# Reshaping a helical minibinder against an LGFP repeat-containing protein

A phenylalanine on a loop of the target, an LGFP repeat-containing protein, was the landmark of this binding site. It lay between a helix bearing aromatic and basic side chains and a helical stretch rich in aliphatic ones. An 86-residue minibinder covered this surface, mainly with its first and third helices. All structures and binding effects described here were predicted, and none was measured.

Target sequence: MNPTAVDADRPVRTVTWDDFRRALRFGTTGGIVEAIPAMTAKRAEHPEVGEPVGPAAEFPGGRYAREFERGTIIWTADAGAVCLHGMVRDIWVLLGGRSGRLGLPLGDVATDEASGGAEAVFEGGRVAWSAPGGPVVTFA

Starting binder sequence: SNMTLKELANFINEQKDKILDVLEKLSDEKSKDELIDIAKDAFKDLKKKVGDKAKKVPDMTDDLFDAIMNFLDKSFDLFKDFILSQ

Predicted complex (target, then binder):
């Protein structure tokens, strides 16, 4: 049976008290106690991102994000804390950020000091940047 | 006396569950607005208690403290949304 709400007499299914208790658990596996220290340490590696715009916040799947003036730090259990900065971050944001086709970063931005280039791998592809070549986006 | 992060997390969950148990029992007697007012005070008190206990955690950083306080603030907001959706 399709649960779509075409039957005006049937109430919309509501969240139960037990559902709410479960959703409101603090400190689950991969929770705030693991994520926040890792994100703090990652930010210390990248002072160029500037000050936080706000506190780290959870998003679905036990994952965390924190916005900075010039960067974004994402924590997941699989990748740990990852800092997106520079042109790679800007391209990622332009393409929809974590809600876009690229999805979440899988690892740190790799930089090449000699060329000034940068790249990162995402769930949905990769982004590379260099001054001579400009941006290159490859979707998976 | 010192407190571990795990002990703090357990305290938060235990107190939160006690608050929700009381509010669920009161839901047979109280209007939504009354429940929300009672919950507002209960979550405010919890936030104060957690803040005081967090000071006893040796590894507590400002970032971690802020994230915990944000979780508690959002907990009341989510409760309000939950009750209004009933």

In the starting model, binder helix 1 ran from target V33 past the loop phenylalanine, F26, to R25, R21 and W17. Helix 3 reached from target T40 and R66 to F20 and W17. Each step mutated the best design so far and was compared with it, and mutations were carried forward only if the variant scored above it.

## Helix 1, from the tryptophan to the loop

Step 1 made L23→N in binder helix 1, where the leucine rested against target W17. The variant scored level with the starting design, so the leucine stayed. The asparagine still touched W17, and binder K16 gained a hydrogen bond to the backbone of target R21. This contact with the indole apparently did not require a hydrophobic side chain.

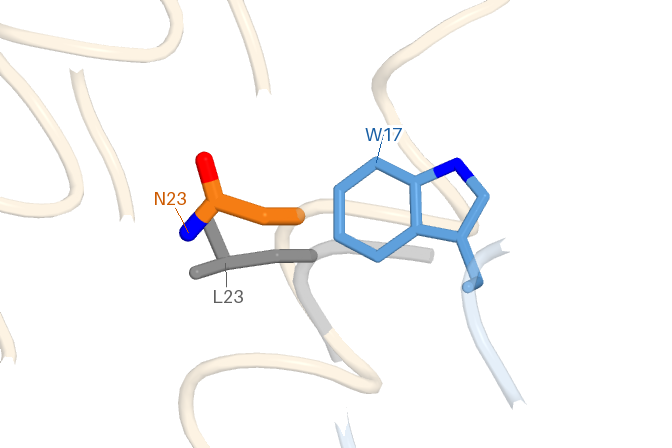
Binder L23→N beside target W17, with the old side chain in gray, the new one in orange and the target residue in blue. Throughout, dashed lines are the polar contacts of just the one model drawn; only those that persist from model to model count as bonds in the text.

Step 2 introduced A9→I, enlarging a helix 1 alanine that lay against target F26. The calculation favored it, and it became the best design so far. The isoleucine packed against target I32, while binder S75 lost contact with target L24. A larger aliphatic group probably filled the hydrophobic area beside the loop better than a methyl group could.

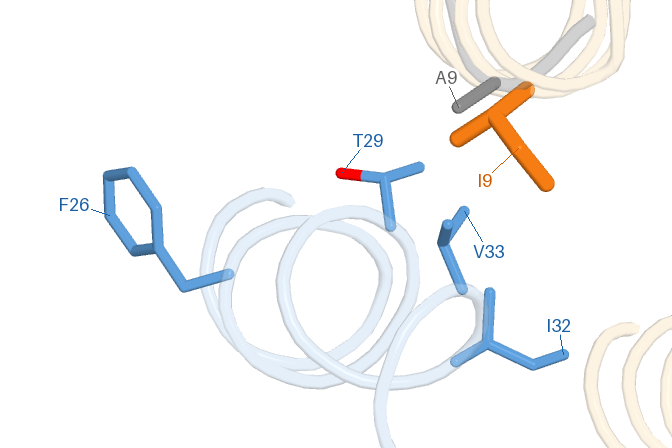
Binder A9→I among target F26, T29, I32 and V33.

## The aliphatic patch and its margins

Step 3 tested D66→N in helix 3, neutralizing an aspartate that only grazed target P55. It underperformed in silico and was dropped. The asparagine had no lasting contact with the target. Binder D63 lost its hydrogen bond to target T40, and binder A67 and N70 came away from target I36 and P55, although binder K16 and S75 gained contacts. The aspartate may have helped indirectly to seat this part of helix 3.

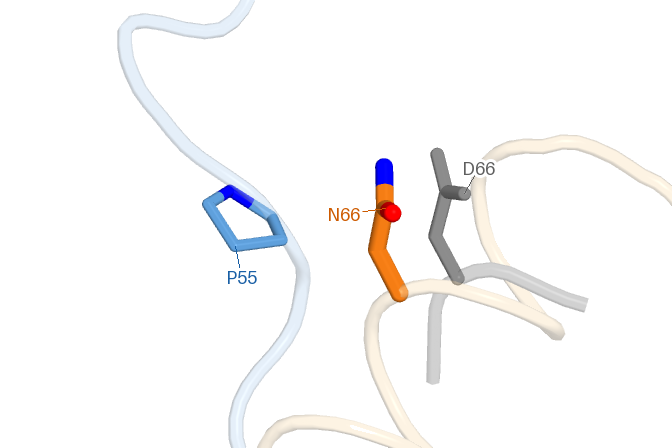
Binder D66→N near target P55.

Step 4 combined E24→D in helix 1 with L64→H and I83→L in helix 3. Binder E24 had touched target W17 and formed a salt bridge with R21, L64 had packed against target I32 and I36, and I83 had met target W17. The combination scored below the best design so far and was discarded. The shorter D24 kept W17 but lost the salt bridge, H64 touched target I36 and P37 but not I32, and L83 only brushed W17. Any of these losses could have contributed.

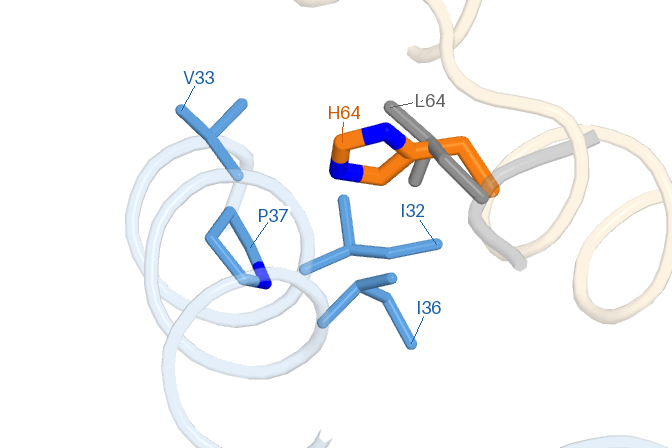
Binder L64→H with target I32, V33, I36 and P37.

Step 5 made L5→Y early in helix 1, where the leucine sat against target V33. It scored far below the best design so far and was rejected. The binder could not be placed reliably on the target, so no contacts could explain the result. The bulky ring may simply have been hard to accommodate.

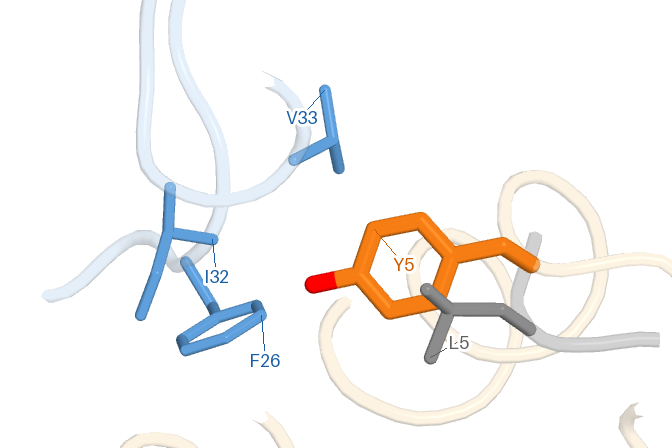
Binder L5→Y with target F26, I32 and V33.

## The middle of helix 1

Step 6 tried L20→F at a binder leucine lying against target F20 and R21. The calculation disfavored it, and the leucine was retained. The new ring touched target W17 and L24 as well as the original partners, but binder N13 no longer packed against target R25, nor binder L78 against target F20. The extra bulk seemed to win local contact at the expense of the fit elsewhere.

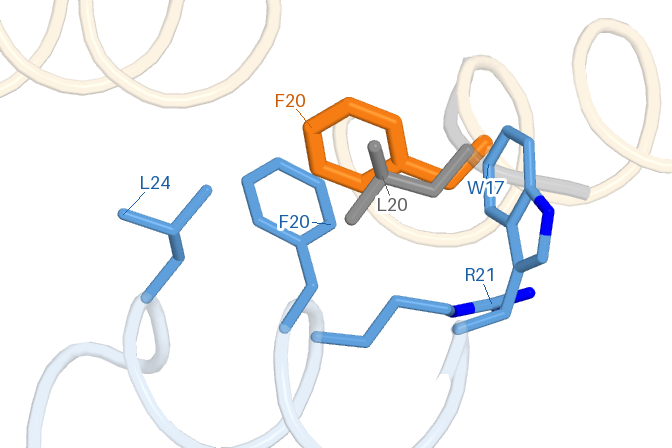
Binder L20→F amid target W17, F20, R21 and L24.

In step 7, D17→Q replaced the binder aspartate that formed a salt bridge with target R25. The variant scored about the same as the best design so far and was not adopted. The glutamine leaned on target R21 instead, and binder L20 gained contact with target L24. Either the salt bridge contributed little, as is common for exposed ion pairs, or the new packing compensated.

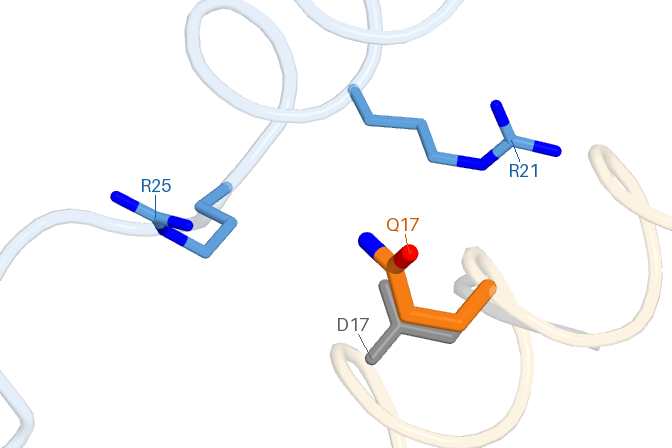
Binder D17→Q next to target R21 and R25.

Step 8 brought together I9→A, L20→F and D41→N. Binder I9 had touched target I32, L20 had touched target F20 and R21, and D41 in helix 2 had no stable partner on the target. The set was strongly disfavored and was dropped. A9 contacted target F26 in place of I32, the new ring spread over the same residues as in step 6, and N41 stayed clear of the target. Binder L78 again lost target F20, while binder D17 gained polar contacts with target R21. Undoing a favored mutation while repeating a disfavored one plausibly explained the fall, though D41→N was not isolated.

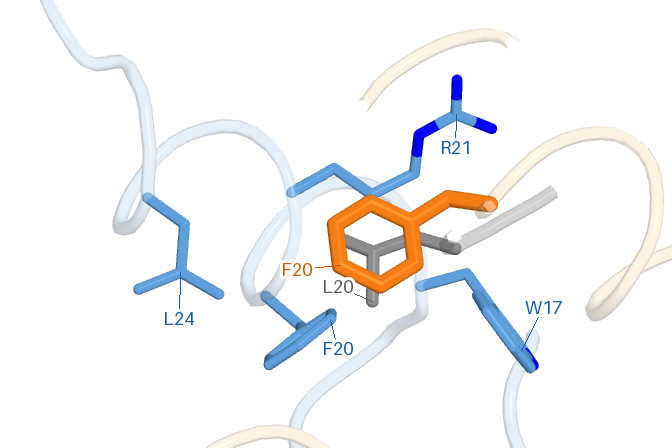
Binder L20→F, one of the mutations in step 8, with target W17, F20, R21 and L24.

## The central loop and the aromatic end

Step 9 made F71→N in helix 3. This phenylalanine had packed against target R25 and F26 in the starting model, but in the best design so far it only skimmed target L24 and E58. The variant outperformed that design in silico and was carried forward. N71 settled against target F26, and binder S75 regained target L24. Replacing a large, poorly engaged ring perhaps let the helix sit more snugly along the loop.

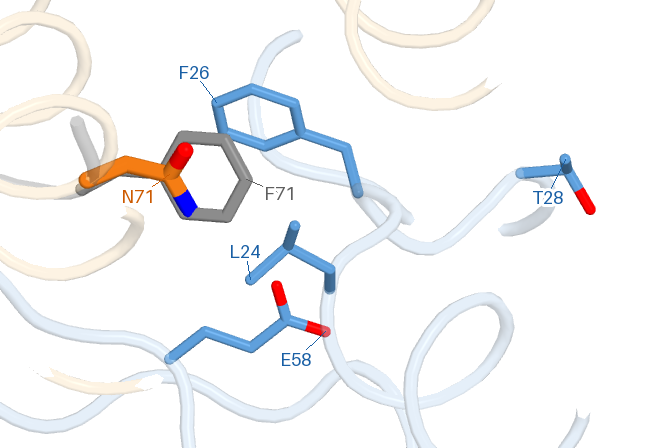
Binder F71→N with target L24, F26, T28 and E58.

Step 10 applied E24→I to the helix 1 glutamate that touched target W17 and paired with R21. It scored below the best design so far, and the glutamate stayed. The isoleucine preserved the W17 contact but could not form the salt bridge, and new bonds from binder D17 to target R21 did not rescue it. Together with step 4, this suggested that the position needed both negative charge and the reach of a glutamate.

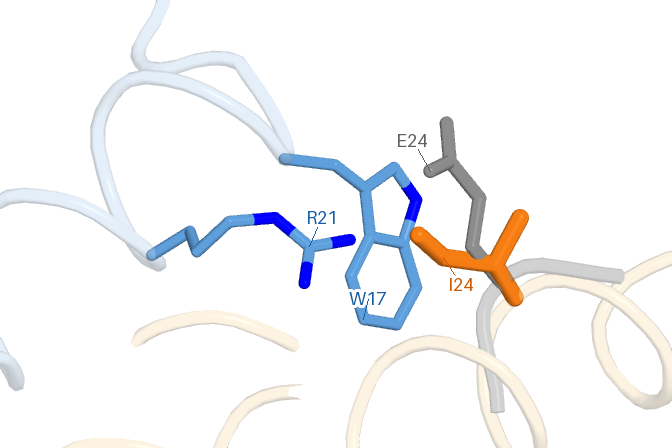
Binder E24→I beside target W17 and R21.

Step 11 tested F79→L in helix 3, where the ring contacted target W17 and F20. The calculation showed no clear preference, so the phenylalanine remained. The leucine held on to F20 alone, while binder I83 lost target W17 and binder F43 lost target L24. These lost contacts did not explain the unchanged outcome, though packing against target F20 may have been the position's main job.

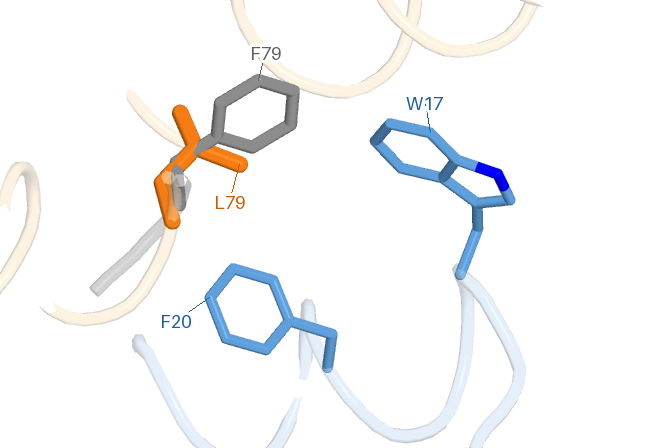
Binder F79→L with target W17 and F20.

## Along helices 1 and 3

Step 12 paired L5→Q with D21→V in helix 1. The leucine had touched target V33, and the aspartate had formed a salt bridge with target R21. The pair scored above the best design so far, and both mutations were kept. Q5 still lay against V33, V21 made no persistent contact, and binder D17 now packed against target R21. Glutamine can pack through its methylenes while exposing its amide to water, which may have suited the edge of the interface, but neither mutation could be credited alone.

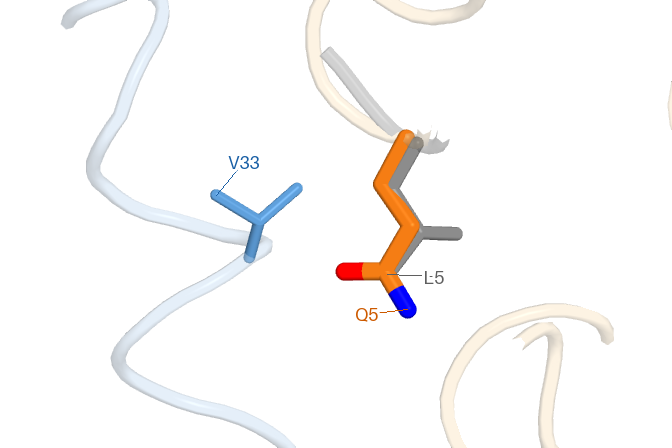
Binder L5→Q next to target V33.

Step 13 introduced A67→E at a helix 3 alanine nestled against target I36. It underperformed by a wide margin in silico and was discarded. The binder shifted on the target, bringing E67 to target F26, binder L78 to target V33 and P37, and binder D81 to target T40. Binder K6, I9 and I12 lost their contacts with target V33, I32 and F26. The hydrophobic space by I36 probably could not accept a longer, charged side chain.

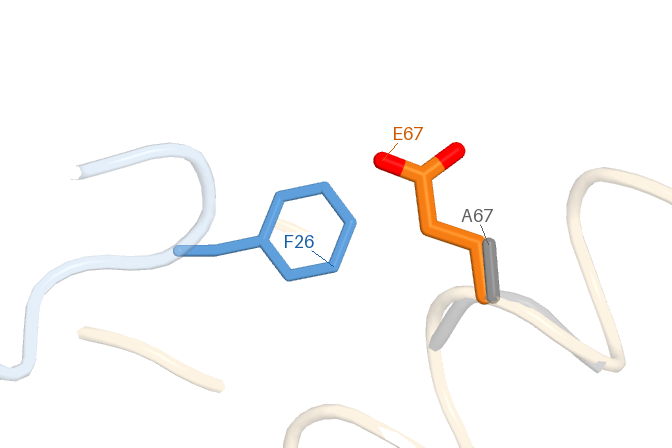
Binder A67→E near target F26, with the previous binder superimposed on the new pose.

Step 14 combined I9→L, V21→D and L78→R. By then binder I9 touched target F26 and I32, V21 had no regular partner, and L78 in helix 3 lay against target F20 and L24. The calculation favored the combination, which became the best design so far. L9 extended its packing to target V33, and D21 restored the salt bridge with target R21, which binder D17 no longer packed against. R78 kept the leucine's contacts and added a hydrogen bond to the backbone of target A23. Arginine's aliphatic stem and hydrogen-donating tip seemed well matched to that spot, although any of the mutations might have supplied the gain.

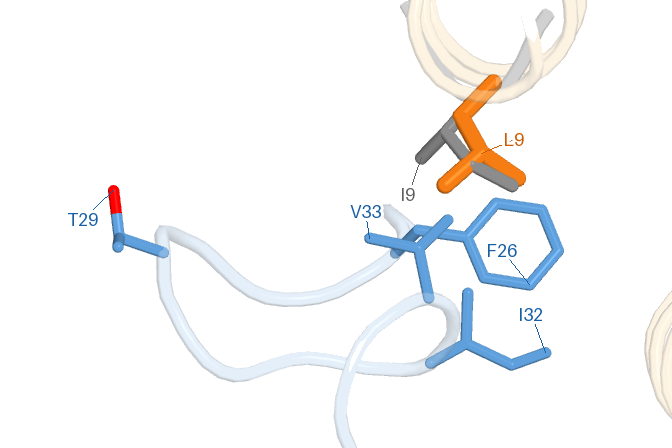
Binder I9→L among target F26, T29, I32 and V33.

## Polar side chains around the interface

Step 15 made D41→N and R78→L. Binder D41 still had no steady hold on the target, whereas R78 touched target F20 and L24 and bonded to the A23 backbone. The variant scored below the best design so far and was set aside. N41 remained unengaged, and L78 kept the packing without the hydrogen bond. Binder L9, I12 and A67 also lost target V33, F26 and I36, respectively. This was consistent with a useful role for the arginine, though an indirect effect of D41→N could not be excluded.

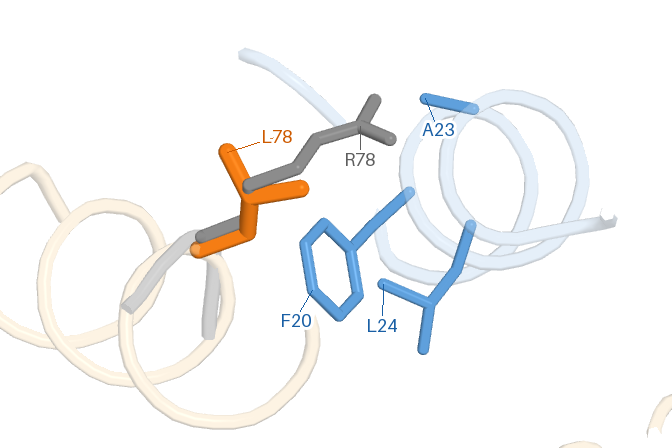
Binder R78→L with target F20, A23 and L24.

Step 16 tried D63→L in helix 3, where the aspartate hydrogen-bonded to target T40 and formed a salt bridge with target R66. The calculation strongly disfavored it, and the aspartate stayed. The leucine made only glancing contact with target I36, T40 and R66. The carboxylate had probably anchored this end of the helix in a way that a hydrocarbon of similar size could not.

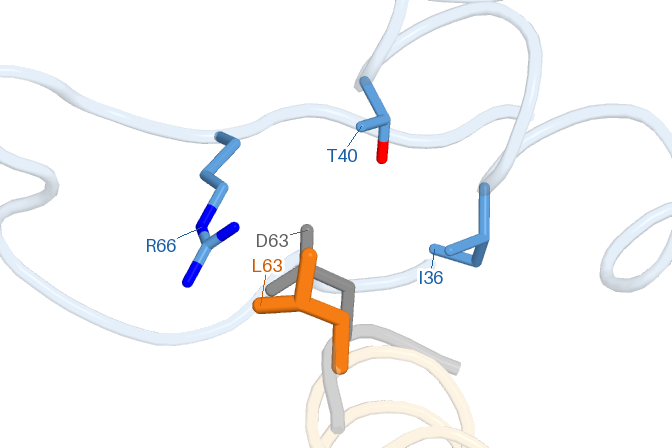
Binder D63→L near target I36, T40 and R66.

Step 17 joined Q5→L with K16→L in helix 1. The glutamine had touched target V33, and the lysine had both packed against target L24 and hydrogen-bonded to its backbone. The pair underperformed in silico and was not kept. L5 still met V33, and L16 touched target L24 and F26 without the hydrogen bond. Binder A67 and L72 gained contacts with target I32 and F26. The added packing may not have repaid the lost bond, but the change at position 5 could also have been responsible.

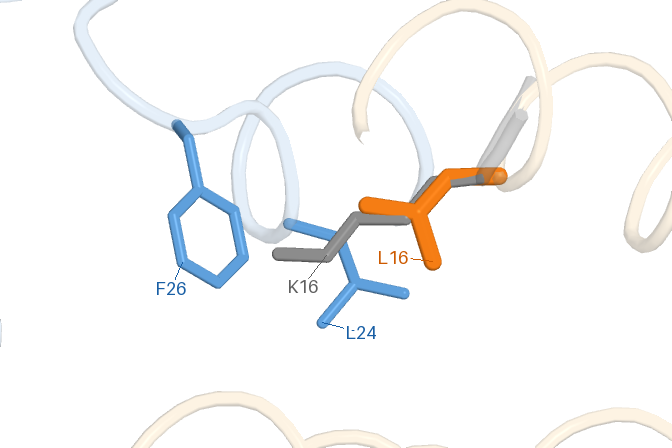
Binder K16→L beside target L24 and F26.

## The whole interface

The overall best design came from step 14. It scored far above the start, and its interface was predicted with confidence. Its net mutations were L5→Q, A9→L, F71→N and L78→R, since position 21 had returned to aspartate.

Final binder sequence: SNMTQKELLNFINEQKDKILDVLEKLSDEKSKDELIDIAKDAFKDLKKKVGDKAKKVPDMTDDLFDAIMNNLDKSFDRFKDFILSQ

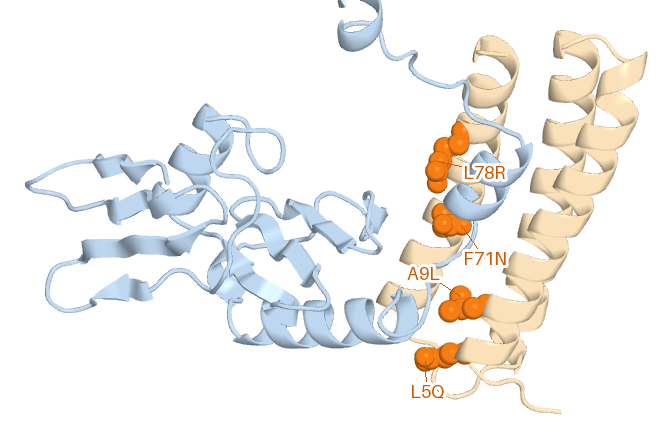
The final complex, with the target in pale blue, the binder in pale orange and the side chains that differ from the start as orange spheres.

The predictions favored a binder that covered target F26, I32, V33 and I36 with well-fitted aliphatic groups: leucine or isoleucine at position 9 and a small alanine at 67, alongside I12, L64 and I68. They preferred asparagine to phenylalanine at binder position 71, and glutamine at 5 belonged to a favored combination. At target W17 and F20, the modelled packing came largely from binder L20, F79, F82 and I83, with leucine tolerated at 79 and asparagine at 23.

Around this core, the predictions favored aspartate at binder position 63 for target T40 and R66, glutamate at 24 for target R21, and retention of aspartate at 66. Less directly, they supported arginine at 78 and lysine at 16 as hydrogen-bond donors to the target backbone. The salt bridges from binder positions 17 and 21 appeared more negotiable. The changes to avoid, by these calculations, were aromatic bulk at binder positions 5 and 20, a long charged side chain at 67, and hydrophobic replacements for the acids at 24 and 63.